Mutating a nanobody against UPF0235 protein ID47_09100

The target is UPF0235 protein ID47_09100 from Alphaproteobacteria.

Target sequence: MFYTVRDNEIFLSIRLTPKAAKNSILGVYEDARGAQMLKISVTAPAEDNKANTALVVFLAKKLKIAKSQLSIIQGATHRNKCIQIKGINPTALQSLYKGPA

Starting nanobody, numbered sequentially along the chain: QVQLVESGGGLVQAGDSLRLACAASGISLSRYNIGWFRQAPGKEREYIARIDASGSKQYYADSVKGRYTISRDNAKNTAYLQMNSLKPEDTANYYCAALDHNILSVFDGFYAYWGQGTQVTVSS

Co-folded model of the target and the binder:
């Protein structure tokens, strides 16, 4: 899985692609380090944290939560990121990933 | 009550080898992927290796690839890190950590259980 649940927190592994044609969830893949990543594209460019801001806005909207509940805790300057989410039911993640039940 | 305990650290010379062990109690390691991380003084903790719960797949960070070998013995509830051709820059506190077998991650926040670390010091 590209996420884990700990107490009232969720951690997500994200591969971000900036400068794309649209904001979208592109699916799950496994990278060369053996990490499962959720690929997400945003139209915003990488510079000045614009892509990171767009990612947080996109995820907050998808999950129906406030942006303040999301933090990029690792990989802020890298395409591969860890996002921490507070105060959310893990069932809300179904909107991001359609794996088997 | 879950414990991971690293052992096998110490002071060695450049070019030497060491084998670290990570012994678990309170959980069955057969349900966990095991990762090794290290932290040098004043630096952030760095992912260095992971082995799948079955032992069938191993992954390494570029900084240690070819020099380190991760293994496990689920019957002994223990994971190992064989470190060869050690360099002074390998000096760090080494941690093992347990990751649910359904999760594939290099990020610290994903690992449910952590050892307290074992120090490896490599002198020139």
């Amino acid at each position: 899985m590209f996420y884990t649940v700990r107490d009232n927190e969720i951690f997500l592994s994200i591969r971000l692609t900036p400068k794309a044609a649209k904001n979208s969830i592109l699916g799950v893949y496994e990278d060369a380090r053996g990490a499962q990543m959720l690929k997400i594209s945003v139209t915003a460019p990488a510079e000045d944290n614009k892509a990171n801001t767009a990612l947080v806005v996109f995820l907050a909207k998808k999950l129906k939560i406030a942006k303040s509940q999301l933090s990029i805790i690792q990989g802020a300057t890298h395409r591969n990121k860890c996002i921490q989410i507070k105060g959310i039911n893990p069932t809300a993640l179904q909107s991001l990933y359609k794996g088997p039940a | 009550q879950v414990q991971l305990v690293e052992s096998g650290g110490g002071l060695v010379q450049a070019g030497d080898s060491l084998r670290l062990a990570c012994a678990a109690s309170g959980i069955s390691l057969s349900r966990y992927n095991i990762g090794w991380f290290r932290q040098a003084p004043g630096k952030e903790r760095e992912y260095i290796a992971r082995i799948d719960a079955s032992g069938s797949k191993q992954y390494y960070a570029d900084s240690v690839k070819g020099r380190y070998t991760i293994s496990r013995d689920n019957a002994k509830n223990t994971a190992y890190l064989q470190m060869n051709s050690l360099k002074p820059e390998d000096t760090a506190n080494y941690y093992c950590a347990a990751l649910d077998h359904n999760i594939l991650s290099v990020f610290d926040g994903f690992y449910a259980y952590w050892g307290q670390g074992t120090q490896v010091t490599v002198s020139s």

All structures here are computed, and every statement about binding is a prediction from a modeled interface, not a measurement.

The first variant, Y111F in CDR3, ranks worse than the starting design. The mutation removes a hydroxyl, but neither design can be placed reliably on the target, so no contact explains the drop. The start remains the baseline.

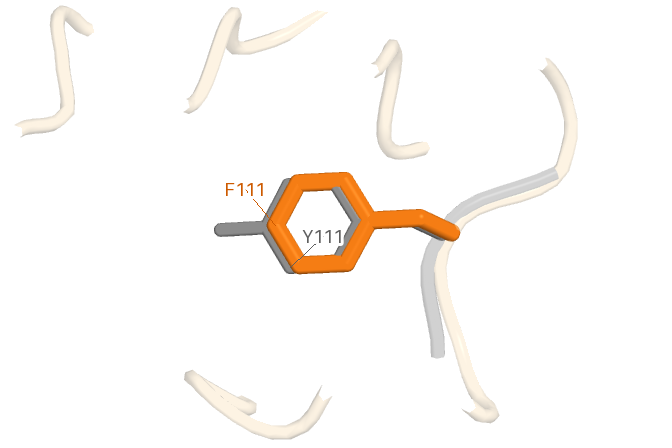
Y111F, with the old binder laid onto the new pose and no target residue near enough to draw (in close-ups, old side chains are gray, new ones orange and target residues blue). Here and below, any dashes link polar atoms that lie close in one sampled model; some don't hold up in repeat predictions, and the text doesn't count them.

F110H, also in CDR3, ranks better and becomes the baseline. Where the phenylalanine design has no dependable placement, His110 rests against target Tyr3, Thr4 and Phe11 and hydrogen-bonds to Thr4 and Ser13. Histidine keeps a flat ring while adding polar nitrogens, which probably suits these hydroxyl-bearing strands.

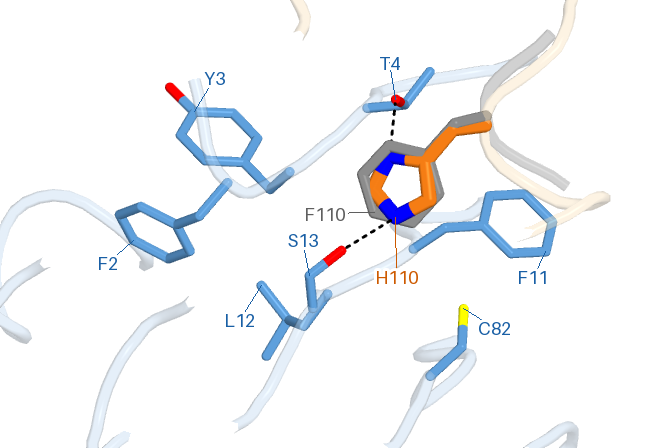
F110H among target Tyr3, Thr4, Phe11 and Ser13.

N102Y in CDR3 is expected to be a far weaker binder. Asn102 pairs backbone to backbone with target Met1, whereas the tyrosine variant has no trustworthy pose. A side-chain change need not break such a bond, so the ring may crowd or reshape the loop. Asn102 stays.

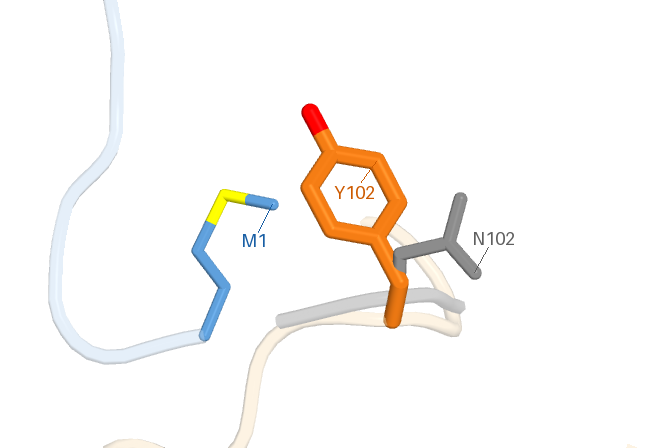
N102Y beside target Met1.

With G109A in CDR3, the design ranks far higher, and the mutation is kept. Ala109 retains the glycine's backbone hydrogen bond to target Arg6 and adds contact with Phe11. Elsewhere, binder Arg50 gains contact with target Gly34, while binder Asp108 stops resting against Gln74. The methyl plausibly fills a small hydrophobic space and stiffens the loop.

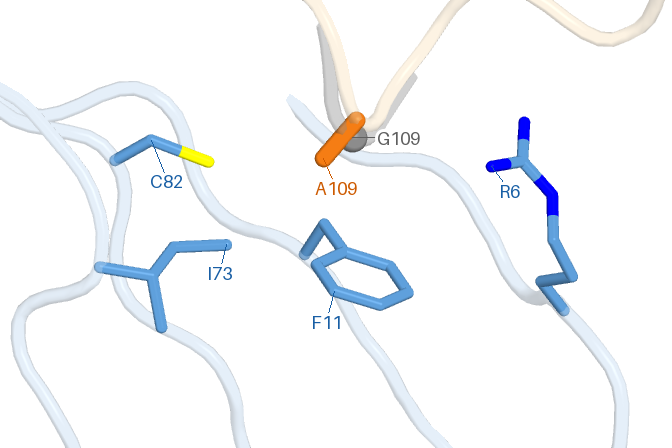
G109A near target Arg6 and Phe11.

F107A in CDR3 ranks far worse. The baseline's Phe107 lies across target Ser13, Met37, Gln74, Asn80, Lys81 and Cys82, and with alanine the model no longer settles on a binding mode. A methyl cannot cover that surface, which suggests the ring is an anchor. Phe107 is retained.

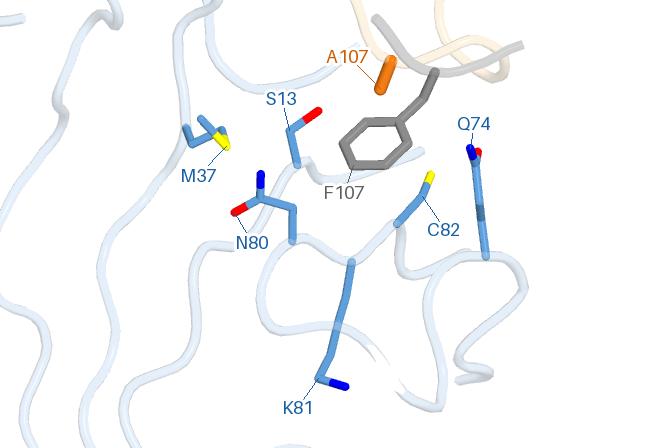
F107A with target Ser13, Met37, Gln74, Asn80, Lys81 and Cys82.

R50Y, in CDR2, ranks far lower and is dropped. Arg50 touches target Gly34 and hydrogen-bonds to its backbone, while the tyrosine variant's placement is uncertain. A long, flexible hydrogen-bond donor may reach this loop backbone in a way that a rigid ring cannot.

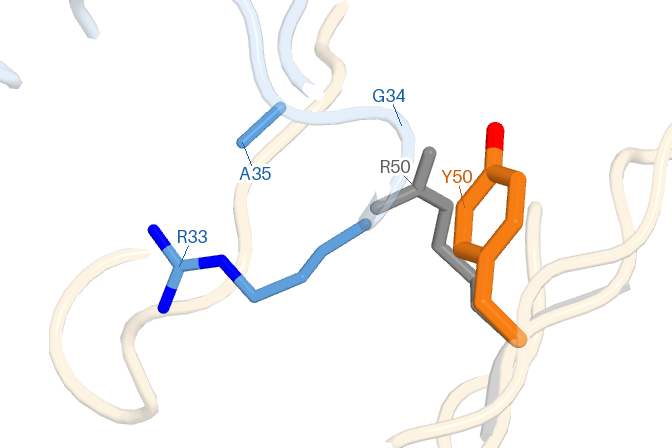
R50Y laid onto the earlier design's pose, beside target Arg33, Gly34 and Ala35.

L104G in CDR3 is expected to be a stronger binder and joins F110H and G109A in the baseline. Leu104 leans on target Ala35 and Gln36 and pairs with the Gln36 backbone. Gly104 gives up the side-chain contacts, keeps the pairing and adds further hydrogen bonding from its backbone to Gln36. Glycine's freedom may let the main chain fit more closely, outweighing the lost packing.

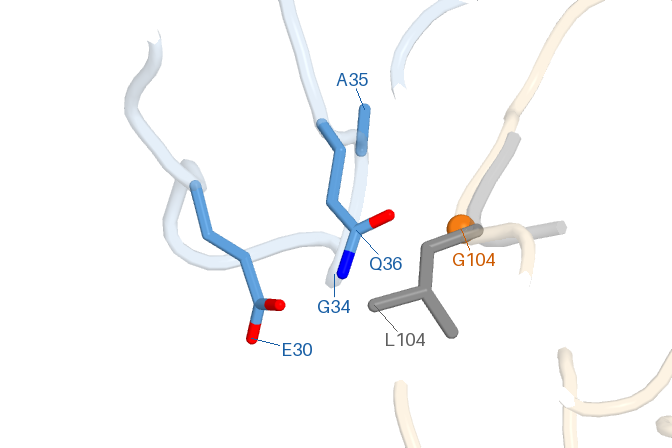
L104G next to target Ala35 and Gln36.

Y111H ranks far worse, so Tyr111 stays. The tyrosine only grazes target Arg6, yet the histidine variant cannot be positioned with confidence. So light a contact does not explain the loss. Since phenylalanine also ranks lower here, tyrosine may help support the shape of CDR3.

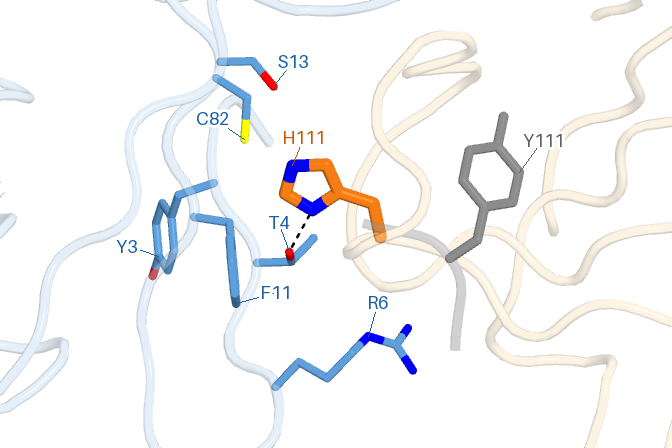
Y111H with target residues including Thr4, Arg6 and Phe11.

A109Q ranks lower than the baseline. Ala109 touches target Phe11; Gln109 does too, while also reaching Ile73 and making a backbone hydrogen bond to Arg6. However, binder His110 loses its hydrogen bond to target Thr4. The longer side chain may disturb its neighbor, and alanine is kept.

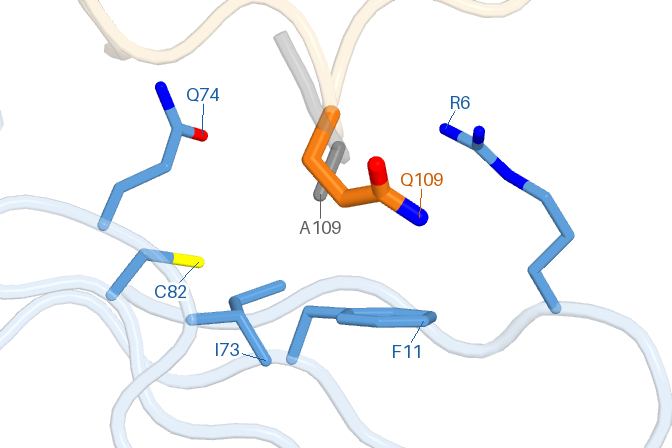
A109Q near target Arg6, Phe11 and Ile73.

H110V is expected to be a weaker binder. Valine still meets target Thr4 and Phe11, but loses histidine's contact with Tyr3 and its hydrogen bonds to Thr4 and Ser13. New hydrogen bonds elsewhere, from binder Tyr59 to target Glu30 and from binder Asp108 and the Ala109 backbone to Gln74, apparently do not compensate. His110 remains.

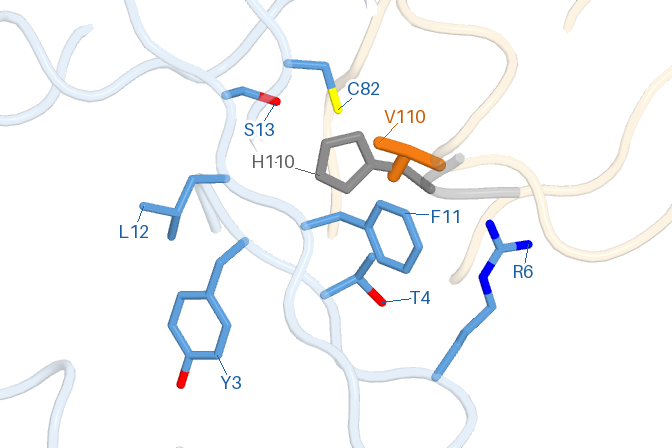
H110V among target Tyr3, Thr4, Phe11 and Ser13.

I103V in CDR3 ranks better and is carried forward. Ile103 contacts target Thr4, whereas Val103 contacts both Met1 and Thr4, and binder His110 now also reaches Leu12. Valine is similarly branched but one carbon smaller, perhaps letting the loop nestle closer to the target's N-terminus.

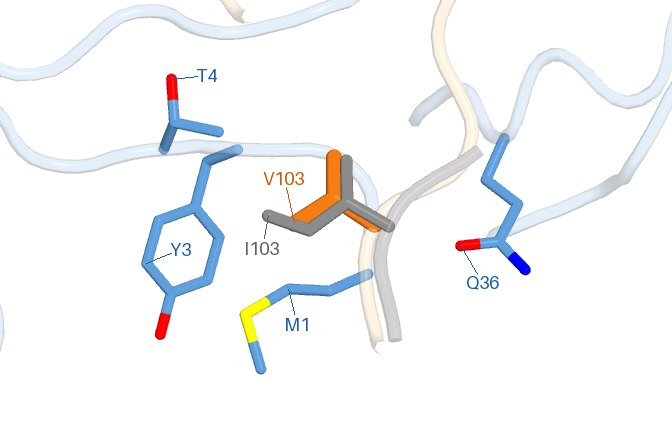
I103V beside target Met1 and Thr4.

R50E ranks far worse and is discarded. In place of arginine's contact and hydrogen bond with target Gly34, there is no reliable complex. Glutamate is shorter, reverses the charge and cannot donate to a backbone carbonyl, consistent with a need for a long donor here.

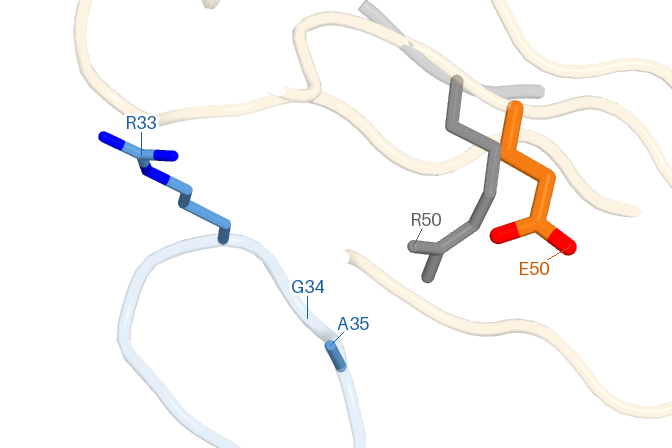
R50E by target Arg33, Gly34 and Ala35.

With F107T, the design ranks lower. Of phenylalanine's partners on the target, Ser13, Gln74, Asn80, Lys81 and Cys82, threonine keeps only Cys82. Binder Asp108 also loses its backbone hydrogen bond to Gln74, although binder Asn102 and Gly104 gain contacts with target Met1. As with alanine, a small side chain seems unable to cover this patch, and Phe107 stays.

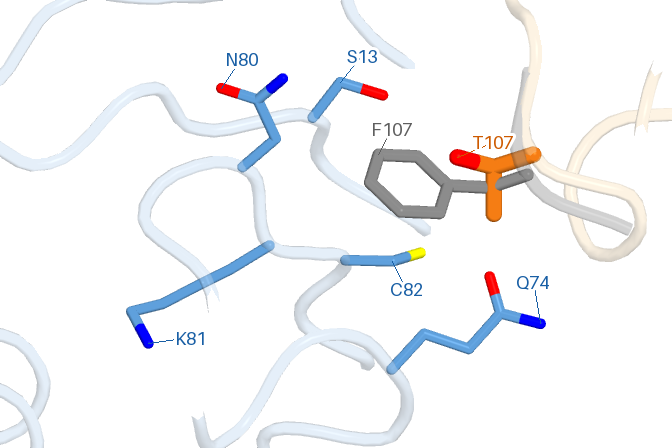
F107T with target Ser13, Gln74, Asn80, Lys81 and Cys82.

H110Q ranks about the same, leaving the baseline unchanged. Glutamine keeps histidine's contact with target Thr4 and its hydrogen bond to Ser13. It gives up packing against Tyr3, Phe11 and Leu12 and the bond to Thr4, but touches Cys82 and hydrogen-bonds to the Phe11 backbone. Taken with phenylalanine and valine, this suggests that hydrogen bonding matters more here than a ring.

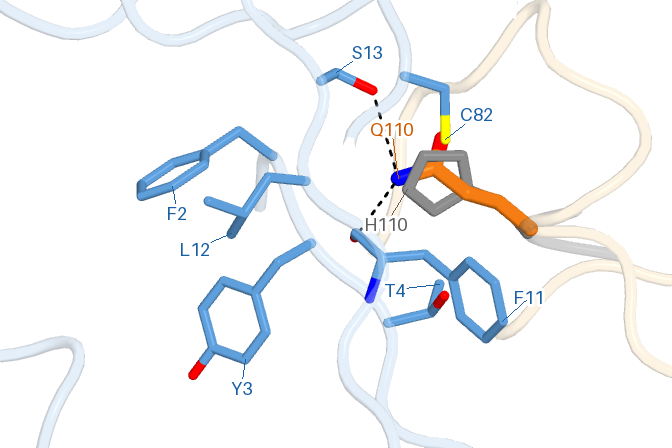
H110Q among target Thr4, Phe11, Ser13 and Cys82.

L99R in CDR3 is expected to be a far weaker binder and is not kept. Leu99 has no consistent contact with the target, yet arginine leaves the pose unresolved. No lost contact accounts for this; a long, charged side chain may disrupt the base of the loop.

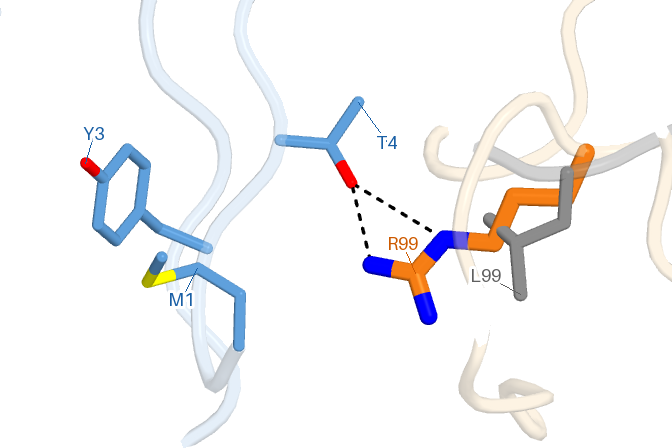
L99R with target Met1, Tyr3 and Thr4.

R50W ranks far lower, so Arg50 stays. Tryptophan loses arginine's interactions with target Gly34 and merely brushes Arg33. Binder Tyr47 also loses its hydrogen bond to the Arg33 backbone, and binder Tyr59 and Val106 lose contact with Gly34 and Ala35, respectively. The bulky ring probably holds this target loop away from the nanobody.

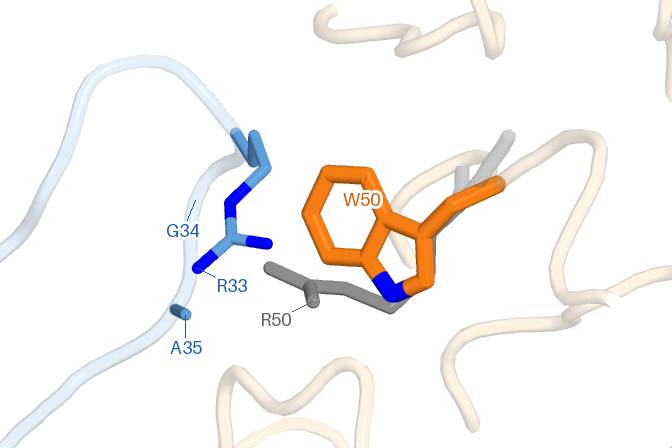
R50W beside target Arg33, Gly34 and Ala35.

The best design overall carries I103V/L104G/G109A/F110H. It ranks far better than the start and has a confidently predicted interface.

Final sequence: QVQLVESGGGLVQAGDSLRLACAASGISLSRYNIGWFRQAPGKEREYIARIDASGSKQYYADSVKGRYTISRDNAKNTAYLQMNSLKPEDTANYYCAALDHNVGSVFDAHYAYWGQGTQVTVSS

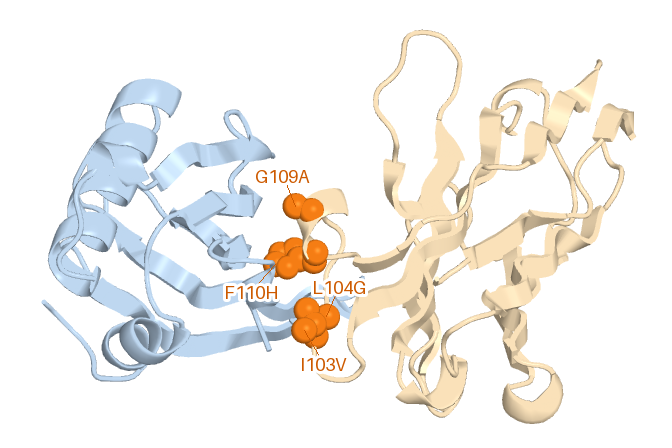
The final complex, with the target pale blue, the binder pale orange and side chains that differ from the start as orange spheres.

On the target's strands, the predictions favor a CDR3 with a large aromatic at binder position 107, covering Ser13, Gln74 and Asn80 through Cys82. They favor a small methyl at 109 against Phe11, and a polar side chain at 110, histidine or glutamine, that hydrogen-bonds to Ser13 and its neighbors. Valine at 103 suits target Met1 and Thr4, and glycine at 104 suits Gln36. Main-chain hydrogen bonds complete this surface, from binder Asn102 to Met1, Gly104 to Gln36, Asp108 to Gln74, and Ala109 and Tyr111 to Arg6.

Around target Arg33 and Gly34, the predictions favor arginine at binder position 50, bonded to the Gly34 backbone. It is accompanied by framework Tyr47, bonded to the Arg33 backbone, CDR2 Tyr59, bonded to Glu30, and CDR3 Val106, resting on Arg33 and Ala35.

They disfavor aromatic or acidic residues at 50, tyrosine at 102, small residues at 107, glycine or glutamine at 109, and purely hydrophobic side chains at 110. Leu99 and Tyr111 also appear worth preserving, even though their side chains make little or no contact with the target.